# Interface edits in a nanobody modelled against TssD

The target is the type VI secretion system tube protein TssD from Rapidithrix thailandica.

Target sequence: MSFLAQLSLEEEVYNVIHCTYHFEQDVDRNHKPSGIPRGGRITLLIEARGNSELLRWMVDPAHTKDGKITFFRRDEHARLFHLRFQKAYCIEYHEHFNHDSNVPMQIQLCISVQKMHAEKAAFENKWPVTL

Starting nanobody, numbered sequentially along the chain: QVQLVESGGGLVQPGGRLRLSCAASGFTSRSWDDQWYRQSPGTERELVAAILPTDTFADYGDSVKGRFTISRDNAKTTVYLEMNSLKPEDTATYYCSADDLSNDYWGRGTQVTVSS

Structure prediction before any mutation:
């Protein structure tokens, strides 16, 4: 299988090399849910664009961004899939430099989003409102 | 408001060519993607072609790859589908679609009929 993916953060677009997200929930001794689902973290490996906007976002703990990730999937049929998110904080930033290769420089991000939508499914973190 | 208007559909013989256009208005961002879908009666809607936000990559459904080309103009106001070597199996209503950060938008469709 192959796919193409791009990350849109406000007006900036990045090629995505790798993307994961997951949800989890505690269970009781009968293996039934015992809490609420946790999620809203997305880990991304993207191609660098030679600007400092992402690092600026990372170092500003109050700055959020809206965005989406668009995938072109070829599981059984070609299809387009969107993962949309709102109020995302950048909580992890790793940049790898390799000056001896033709491989584009890469950035690994982890983002934490308040809201996330994948097709019909939606998720929201109920973060406390600052008083 | 975002509006998508398709044109260029019609009746064509097998082996022929058509160019569909989708005029878009109301987008103010560079972070949208554009797609063409098609649907024949009694079938599910299928993705024909997509062009991602940076125009650096486009991809196609397997049945049209090598025959169809999606493109966008420099101002990103019009999306095209160039259809070559048309087959009777390409007969369908073709829909333009676009997605911004928040929403999906759809045109009303244009009919393409490939028949002798």
């Amino acid at each position: 299988m192959s796919f193409l993916a791009q990350l849109s953060l406000e007006e900036e677009v990045y090629n995505v090399i790798h993307c994961t997200y997951h949800f989890e929930q505690d269970v009781d001794r009968n293996h039934k849910p015992s809490g609420i689902p946790r999620g809203g973290r997305i880990t991304l490996l993207i191609e660098a664009r030679g600007n400092s906007e992402l690092l600026r976002w990372m170092v500003d703990p109050a700055h959020t961004k809206d965005g989406k990730i668009t995938f072109f999937r070829r599981d059984e049929h070609a299809r387009l899939f969107h993962l949309r998110f709102q109020k995302a904080y950048c909580i992890e930033y790793h940049e790898h430099f390799n000056h001896d290769s033709n491989v584009p420089m890469q950035i690994q991000l982890c983002i934490s989003v308040q809201k996330m939508h994948a097709e019909k499914a939606a998720f929201e973190n109920k973060w406390p409102v600052t008083l | 408001q975002v509006q998508l208007v398709e044109s260029g559909g019609g009746l064509v013989q097998p082996g022929g060519r058509l160019r569909l256009s989708c005029a878009a208005s109301g987008f103010t961002s560079r972070s949208w993607d554009d797609q063409w879908y098609r649907q024949s009666p009694g079938t599910e809607r299928e993705l024909v072609a997509a062009i991602l936000p940076t125009d650096t990559f486009a991809d196609y459904g397997d049945s049209v790859k090598g025959r169809f080309t999606i493109s966008r103009d420099n101002a990103k106001t019009t999306v095209y589908l160039e259809m070559n070597s048309l087959k009777p199996e390409d007969t369908a209503t073709y829909y333009c679609s676009a997605d911004d950060l928040s929403n999906d938008y759809w045109g009303r469709g244009t009919q393409v009929t490939v028949s002798s």

Every structure and binding effect described here is computed, not measured.

## Step 1

Introduced into the starting binder, which is the first baseline, S to T at positions 29 and 31 and D to I at position 59 produce no net change in predicted binding. In CDR1, hydrogen bonds to target E10 and E11 give way to T31 packing against E11. In CDR2, I59 still meets target F72 but cannot form the salt bridge to R74. These polar contacts appear replaceable, and the baseline stands.

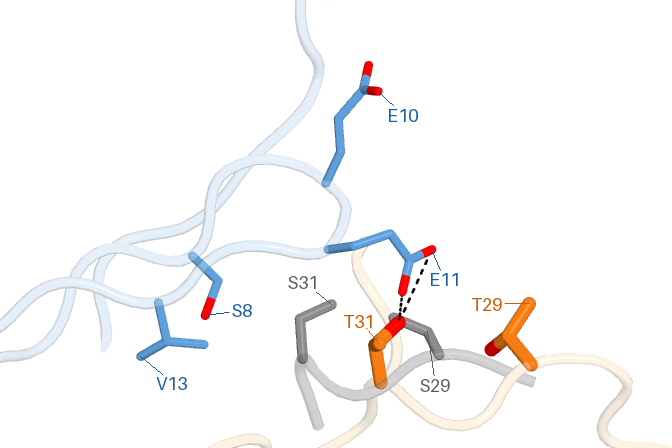
S to T at positions 29 and 31 near target E10 and E11, with old side chains gray, new ones orange and target residues blue. In every panel, a dashed line is a polar contact in that particular model; only those that persist from model to model count as bonds in the text.

## Step 2

The prediction is that P to H at position 53 and D to H at position 100 together weaken binding. In the baseline, binder P53 rests against target V13, and D100 in CDR3 forms a backbone hydrogen bond with target R84. The variant cannot be placed reliably, so its contacts offer no explanation. Both edits are dropped.

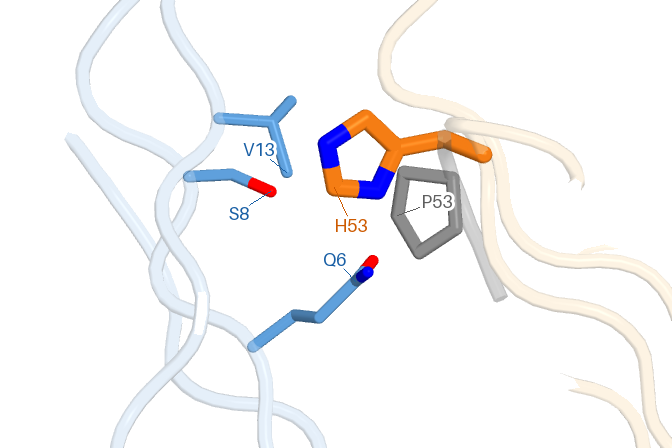
P to H at position 53, overlaid on the baseline pose near target Q6, S8 and V13.

## Step 3

Combining T to D at position 54, D to S at position 99 and L to I at position 101 is expected to improve binding. Binder D54 still hydrogen-bonds to target Q6 and trades packing on V13 for a salt bridge with R49. Binder S99 stays against target H82 but loses the aspartate's polar contacts, including its salt bridge to R84. Binder I101 shifts from target K68 toward D66. No single edit can be credited, and all three enter the baseline.

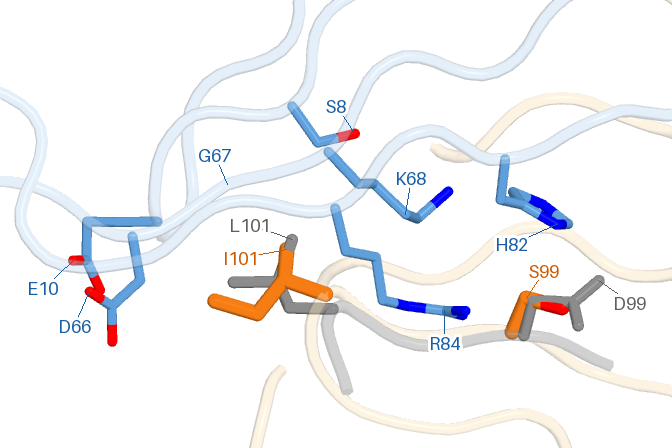
L to I at position 101 and D to S at position 99, near target D66, K68, H82 and R84.

## Step 4

In silico, A to S at position 50, D to Y at position 59 and D to N at position 100 should lower affinity. Binder S50 and N100 preserve the earlier contacts. Binder Y59 spreads over target F72, R74 and A78 and hydrogen-bonds to the R73 backbone, but forfeits the R74 salt bridge. CDR1 also loses hydrogen bonds to target E11 and H82, which may outweigh the added packing. The baseline is retained.

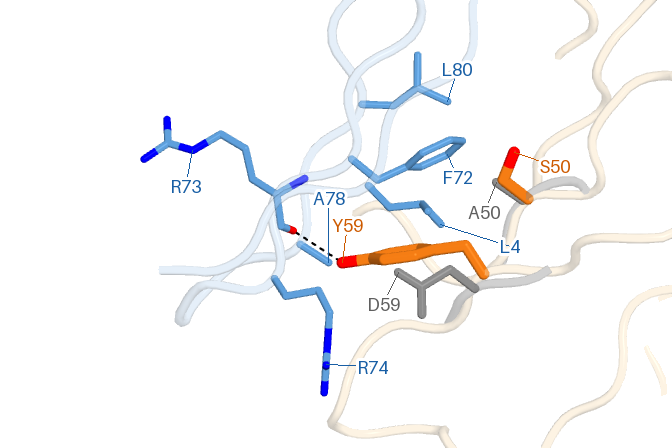
D to Y at position 59 and A to S at position 50, near target F72, R73, R74 and A78.

## Step 5

If S to Y at position 102 is made, predicted binding is likely to be better. The serine only grazes target R84, whereas the tyrosine lies against target D66 and hydrogen-bonds to it. Its long ring and terminal hydroxyl plausibly reach a loop that serine cannot. Elsewhere, binder S31 gains a hydrogen bond to target S8. This edit acts alone, so it accounts for the gain, and it is carried forward.

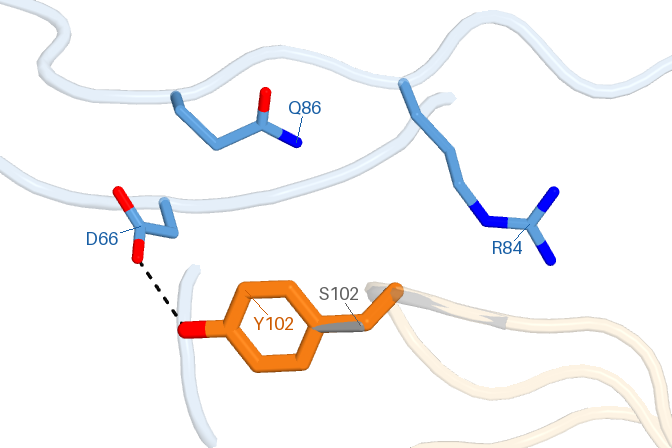
S to Y at position 102, near target D66, R84 and Q86.

## Step 6

Introduced into the baseline, S to V at position 31 and D to V at position 59 produce a gain in modelled binding. Binder V31 gives up the hydrogen bond to target S8 and covers V13 as well as E11. Binder V59 remains against target F72 without the R74 salt bridge. Small nonpolar side chains may suit these hydrophobic spots on the target's strands. Both edits are kept.

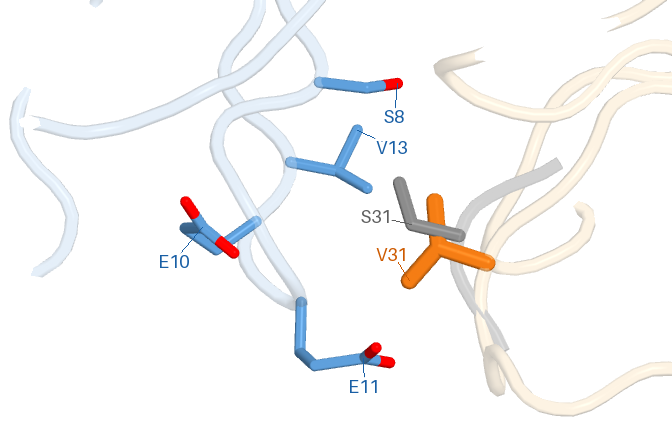
S to V at position 31, near target S8, E11 and V13.

## Step 7

The computed estimate is that L to H at position 52 and I to H at position 101 weaken binding greatly. The histidines form hydrogen bonds to target Q6 and S8, respectively. However, binder position 101 loses its backbone bond to target R84, and CDR1 loses its hydrogen bonds to target E11. The new polar contacts may come at the cost of seating both loops. Neither edit is kept.

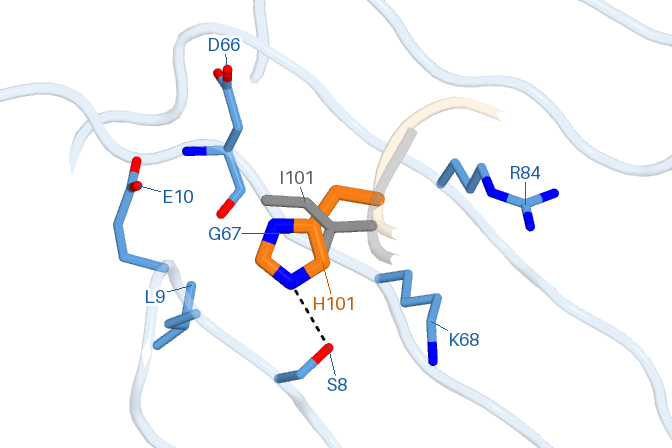
I to H at position 101, near target S8, E10, K68 and R84.

## Step 8

F to Y at position 57 is expected to leave binding as is. Either ring sits against target L4, and the added hydroxyl finds no steady partner, which suggests that the ring supplies the useful contact. The baseline keeps F57.

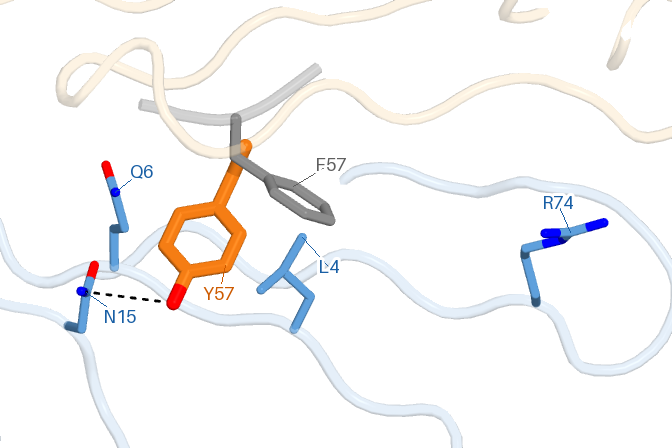
F to Y at position 57, near target L4, Q6 and N15.

## Step 9

In silico, S to P at position 29 and Y to N at position 102 should lower affinity. Proline lacks serine's hydrogen-bond donors, and both binder position 29 and its neighbor R30 release target E11. Binder N102 no longer reaches target D66. Losing the tyrosine is a plausible cause, given step 5, although the proline may contribute. The baseline is unchanged.

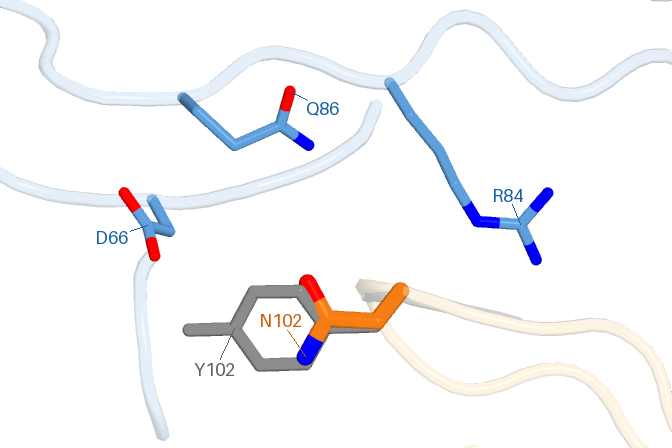
Y to N at position 102, near target D66, R84 and Q86.

## Step 10

With L to W at position 52 and D to N at position 100, predicted binding is likely to be comparable. Binder L52 touches only target Q6, while tryptophan extends across L4, T70, F72 and L80 as well. Binder N100 preserves the backbone bond to target R84. The contacts do not explain why this broader coverage brings no benefit, and the edits are not adopted.

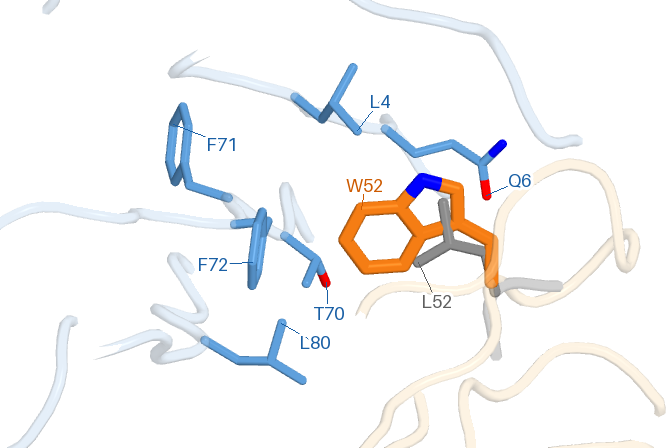
L to W at position 52, near target L4, Q6, T70, F72 and L80.

## Step 11

Introduced into the baseline, F to K at position 57, S to T at position 99 and I to L at position 101 produce a loss in predicted binding. The charged K57 abandons the ring's contact with target L4. Binder T99 presses against target K68 and H82 without serine's hydrogen bond, while L101 retains the backbone bond to target R84. Either the lost ring or the lost hydrogen bond could be responsible. The baseline stands.

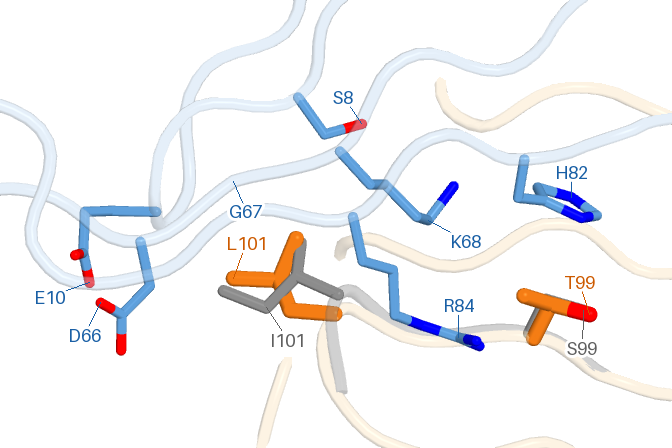
I to L at position 101 and S to T at position 99, near target E10, K68, H82 and R84.

## Step 12

The prediction is that D to N at position 33, S to W at position 99 and Y to T at position 102 weaken binding sharply. No dependable pose emerges, so any explanation rests on the old contacts. Neutralizing binder D33 would remove its salt bridge to target K68, tryptophan might crowd target H82, and threonine is probably too short to reach target D66. The variant is discarded.

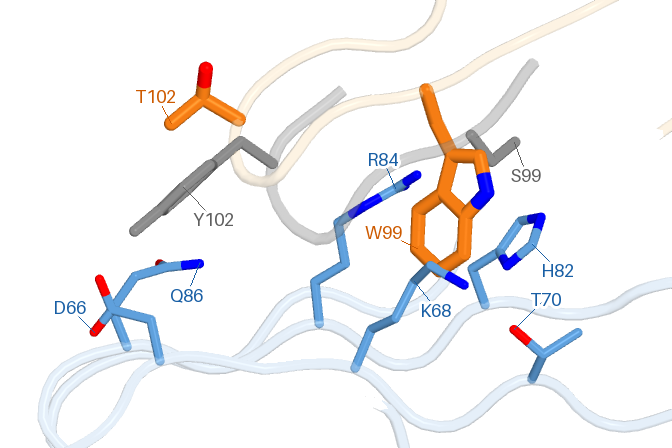
S to W at position 99 and Y to T at position 102, overlaid on the baseline pose near target D66 and H82.

## Step 13

Together, L to G at position 52, S to T at position 99 and Y to T at position 102 are expected to weaken binding. Lacking a side chain, binder G52 scarcely meets target Q6. Binder T99 again misses the hydrogen bond to target H82, and T102 loses target D66. The last two changes echo steps 11 and 9, though neither is isolated here. None is carried forward.

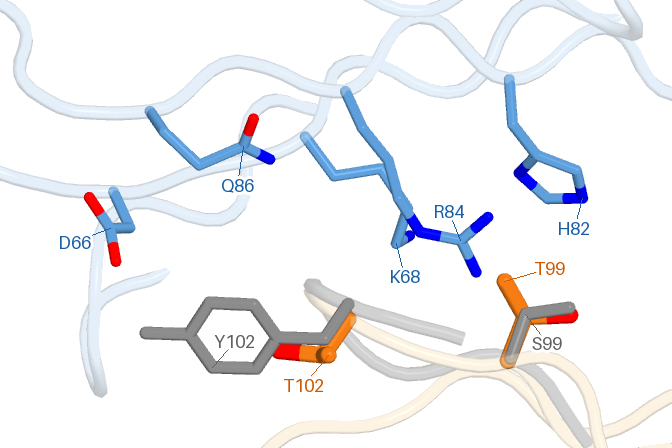
S to T at position 99 and Y to T at position 102, near target D66, K68, H82 and R84.

## Step 14

In silico, D to T at position 33, I to P at position 101 and D to R at position 104 should lower affinity severely. The variant's placement is uncertain. In the baseline, binder D33 and D104 pair with target K68 and R84, respectively. The edits remove both acids, put a positive charge near R84 and may distort the CDR3 backbone through proline. The baseline is retained.

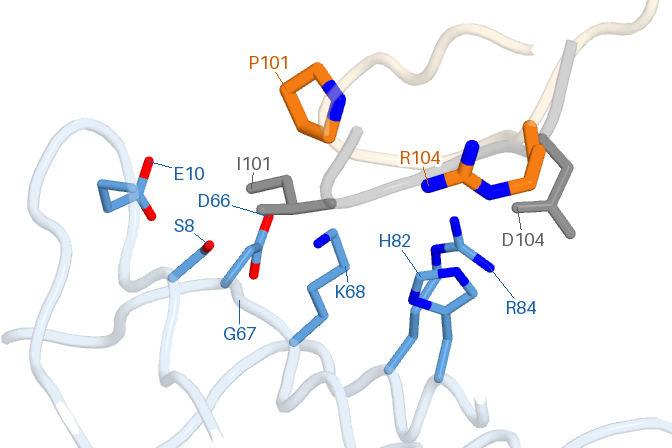
I to P at position 101 and D to R at position 104, overlaid on the baseline pose near target K68 and R84.

## Step 15

If S to D at position 29 and T to Y at position 56 are made, modelled binding is likely to be comparable. Binder positions 29 and 30 lose their hydrogen bonds to target E11, perhaps through repulsion between the acids. Binder position 56 makes no lasting contact in either form. As in step 1, the serine's bond seems dispensable. The baseline stays.

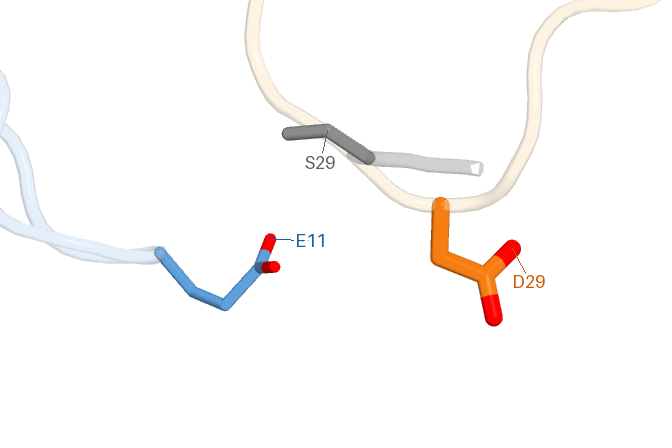
S to D at position 29, beside target E11.

## Step 16

Introduced into the baseline, R to Q at position 30, D to G at position 33 and A to T at position 50 produce a loss in computed binding. Binder Q30 loses the backbone bond to target E11, G33 releases target K68 and T70, and T50 adds contact with target F72. Because step 15 tolerates losing that E11 bond, removal of the aspartate is the likelier cause. The edits are dropped.

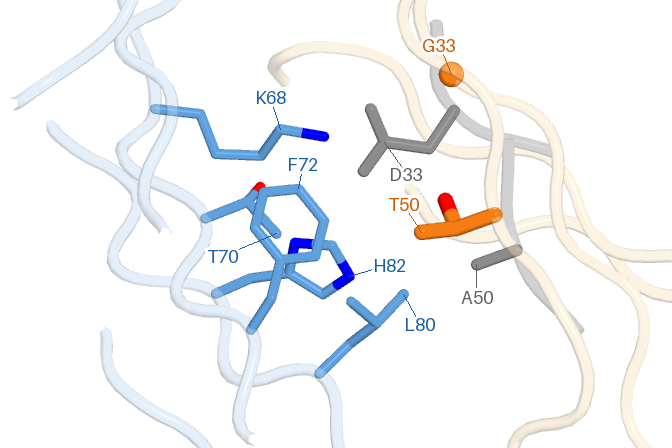
A to T at position 50 and D to G at position 33, near target K68, T70, F72 and L80.

## Step 17

The computed estimate is that Q to S at position 35, A to E at position 50 and N to D at position 103 weaken binding greatly. The shorter S35 loses target L80, while E50 sets a charged side chain against that leucine, probably at a cost in desolvation. Binder D103 keeps its backbone bond to target R84, so the hydrophobic patch is the more evident suspect. The baseline stands.

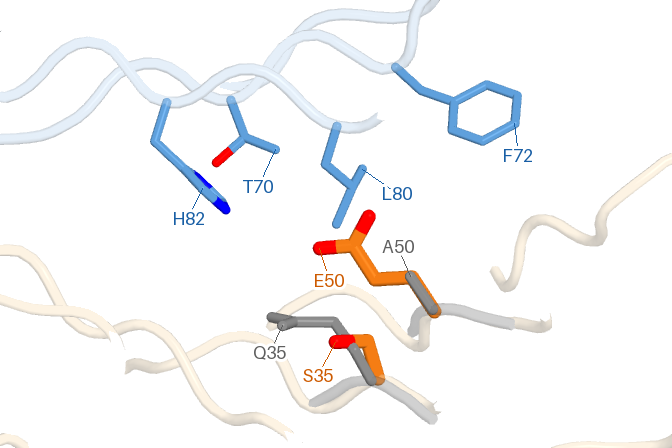
A to E at position 50 and Q to S at position 35, near target F72 and L80.

## Final design and target preferences

The best design is the baseline from step 6, which carries V31, D54, V59, S99, I101 and Y102. It has a confidently modelled interface and is predicted to bind far better than the start.

Final sequence: QVQLVESGGGLVQPGGRLRLSCAASGFTSRVWDDQWYRQSPGTERELVAAILPDDTFAVYGDSVKGRFTISRDNAKTTVYLEMNSLKPEDTATYYCSASDIYNDYWGRGTQVTVSS

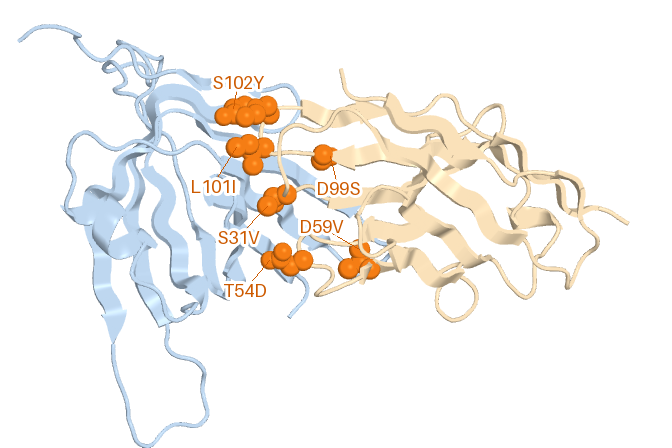
The final complex, with the target pale blue, the binder pale orange and side chains that differ from the start as orange spheres.

The predictions favor a binder whose positions 100, 101 and 103 make backbone hydrogen bonds with target R84, with acids at 33 and 104 facing target K68 and R84. Tyrosine at binder position 102, reaching target D66, has the most direct support. Grouped edits suggest serine at 99, isoleucine at 101 and valine at 31 and 59. Binder D54 holds no steady contact in the final model, so its role is uncertain.

Target L4, V13, F72 and L80 appear to prefer nonpolar partners, including a ring at binder position 57, although extra bulk at 52 shows no benefit. The predictions disfavor combinations that remove the acid at binder position 33, shorten 102, enlarge 99, put histidine or proline at 101, or bring charge to 50 or 57.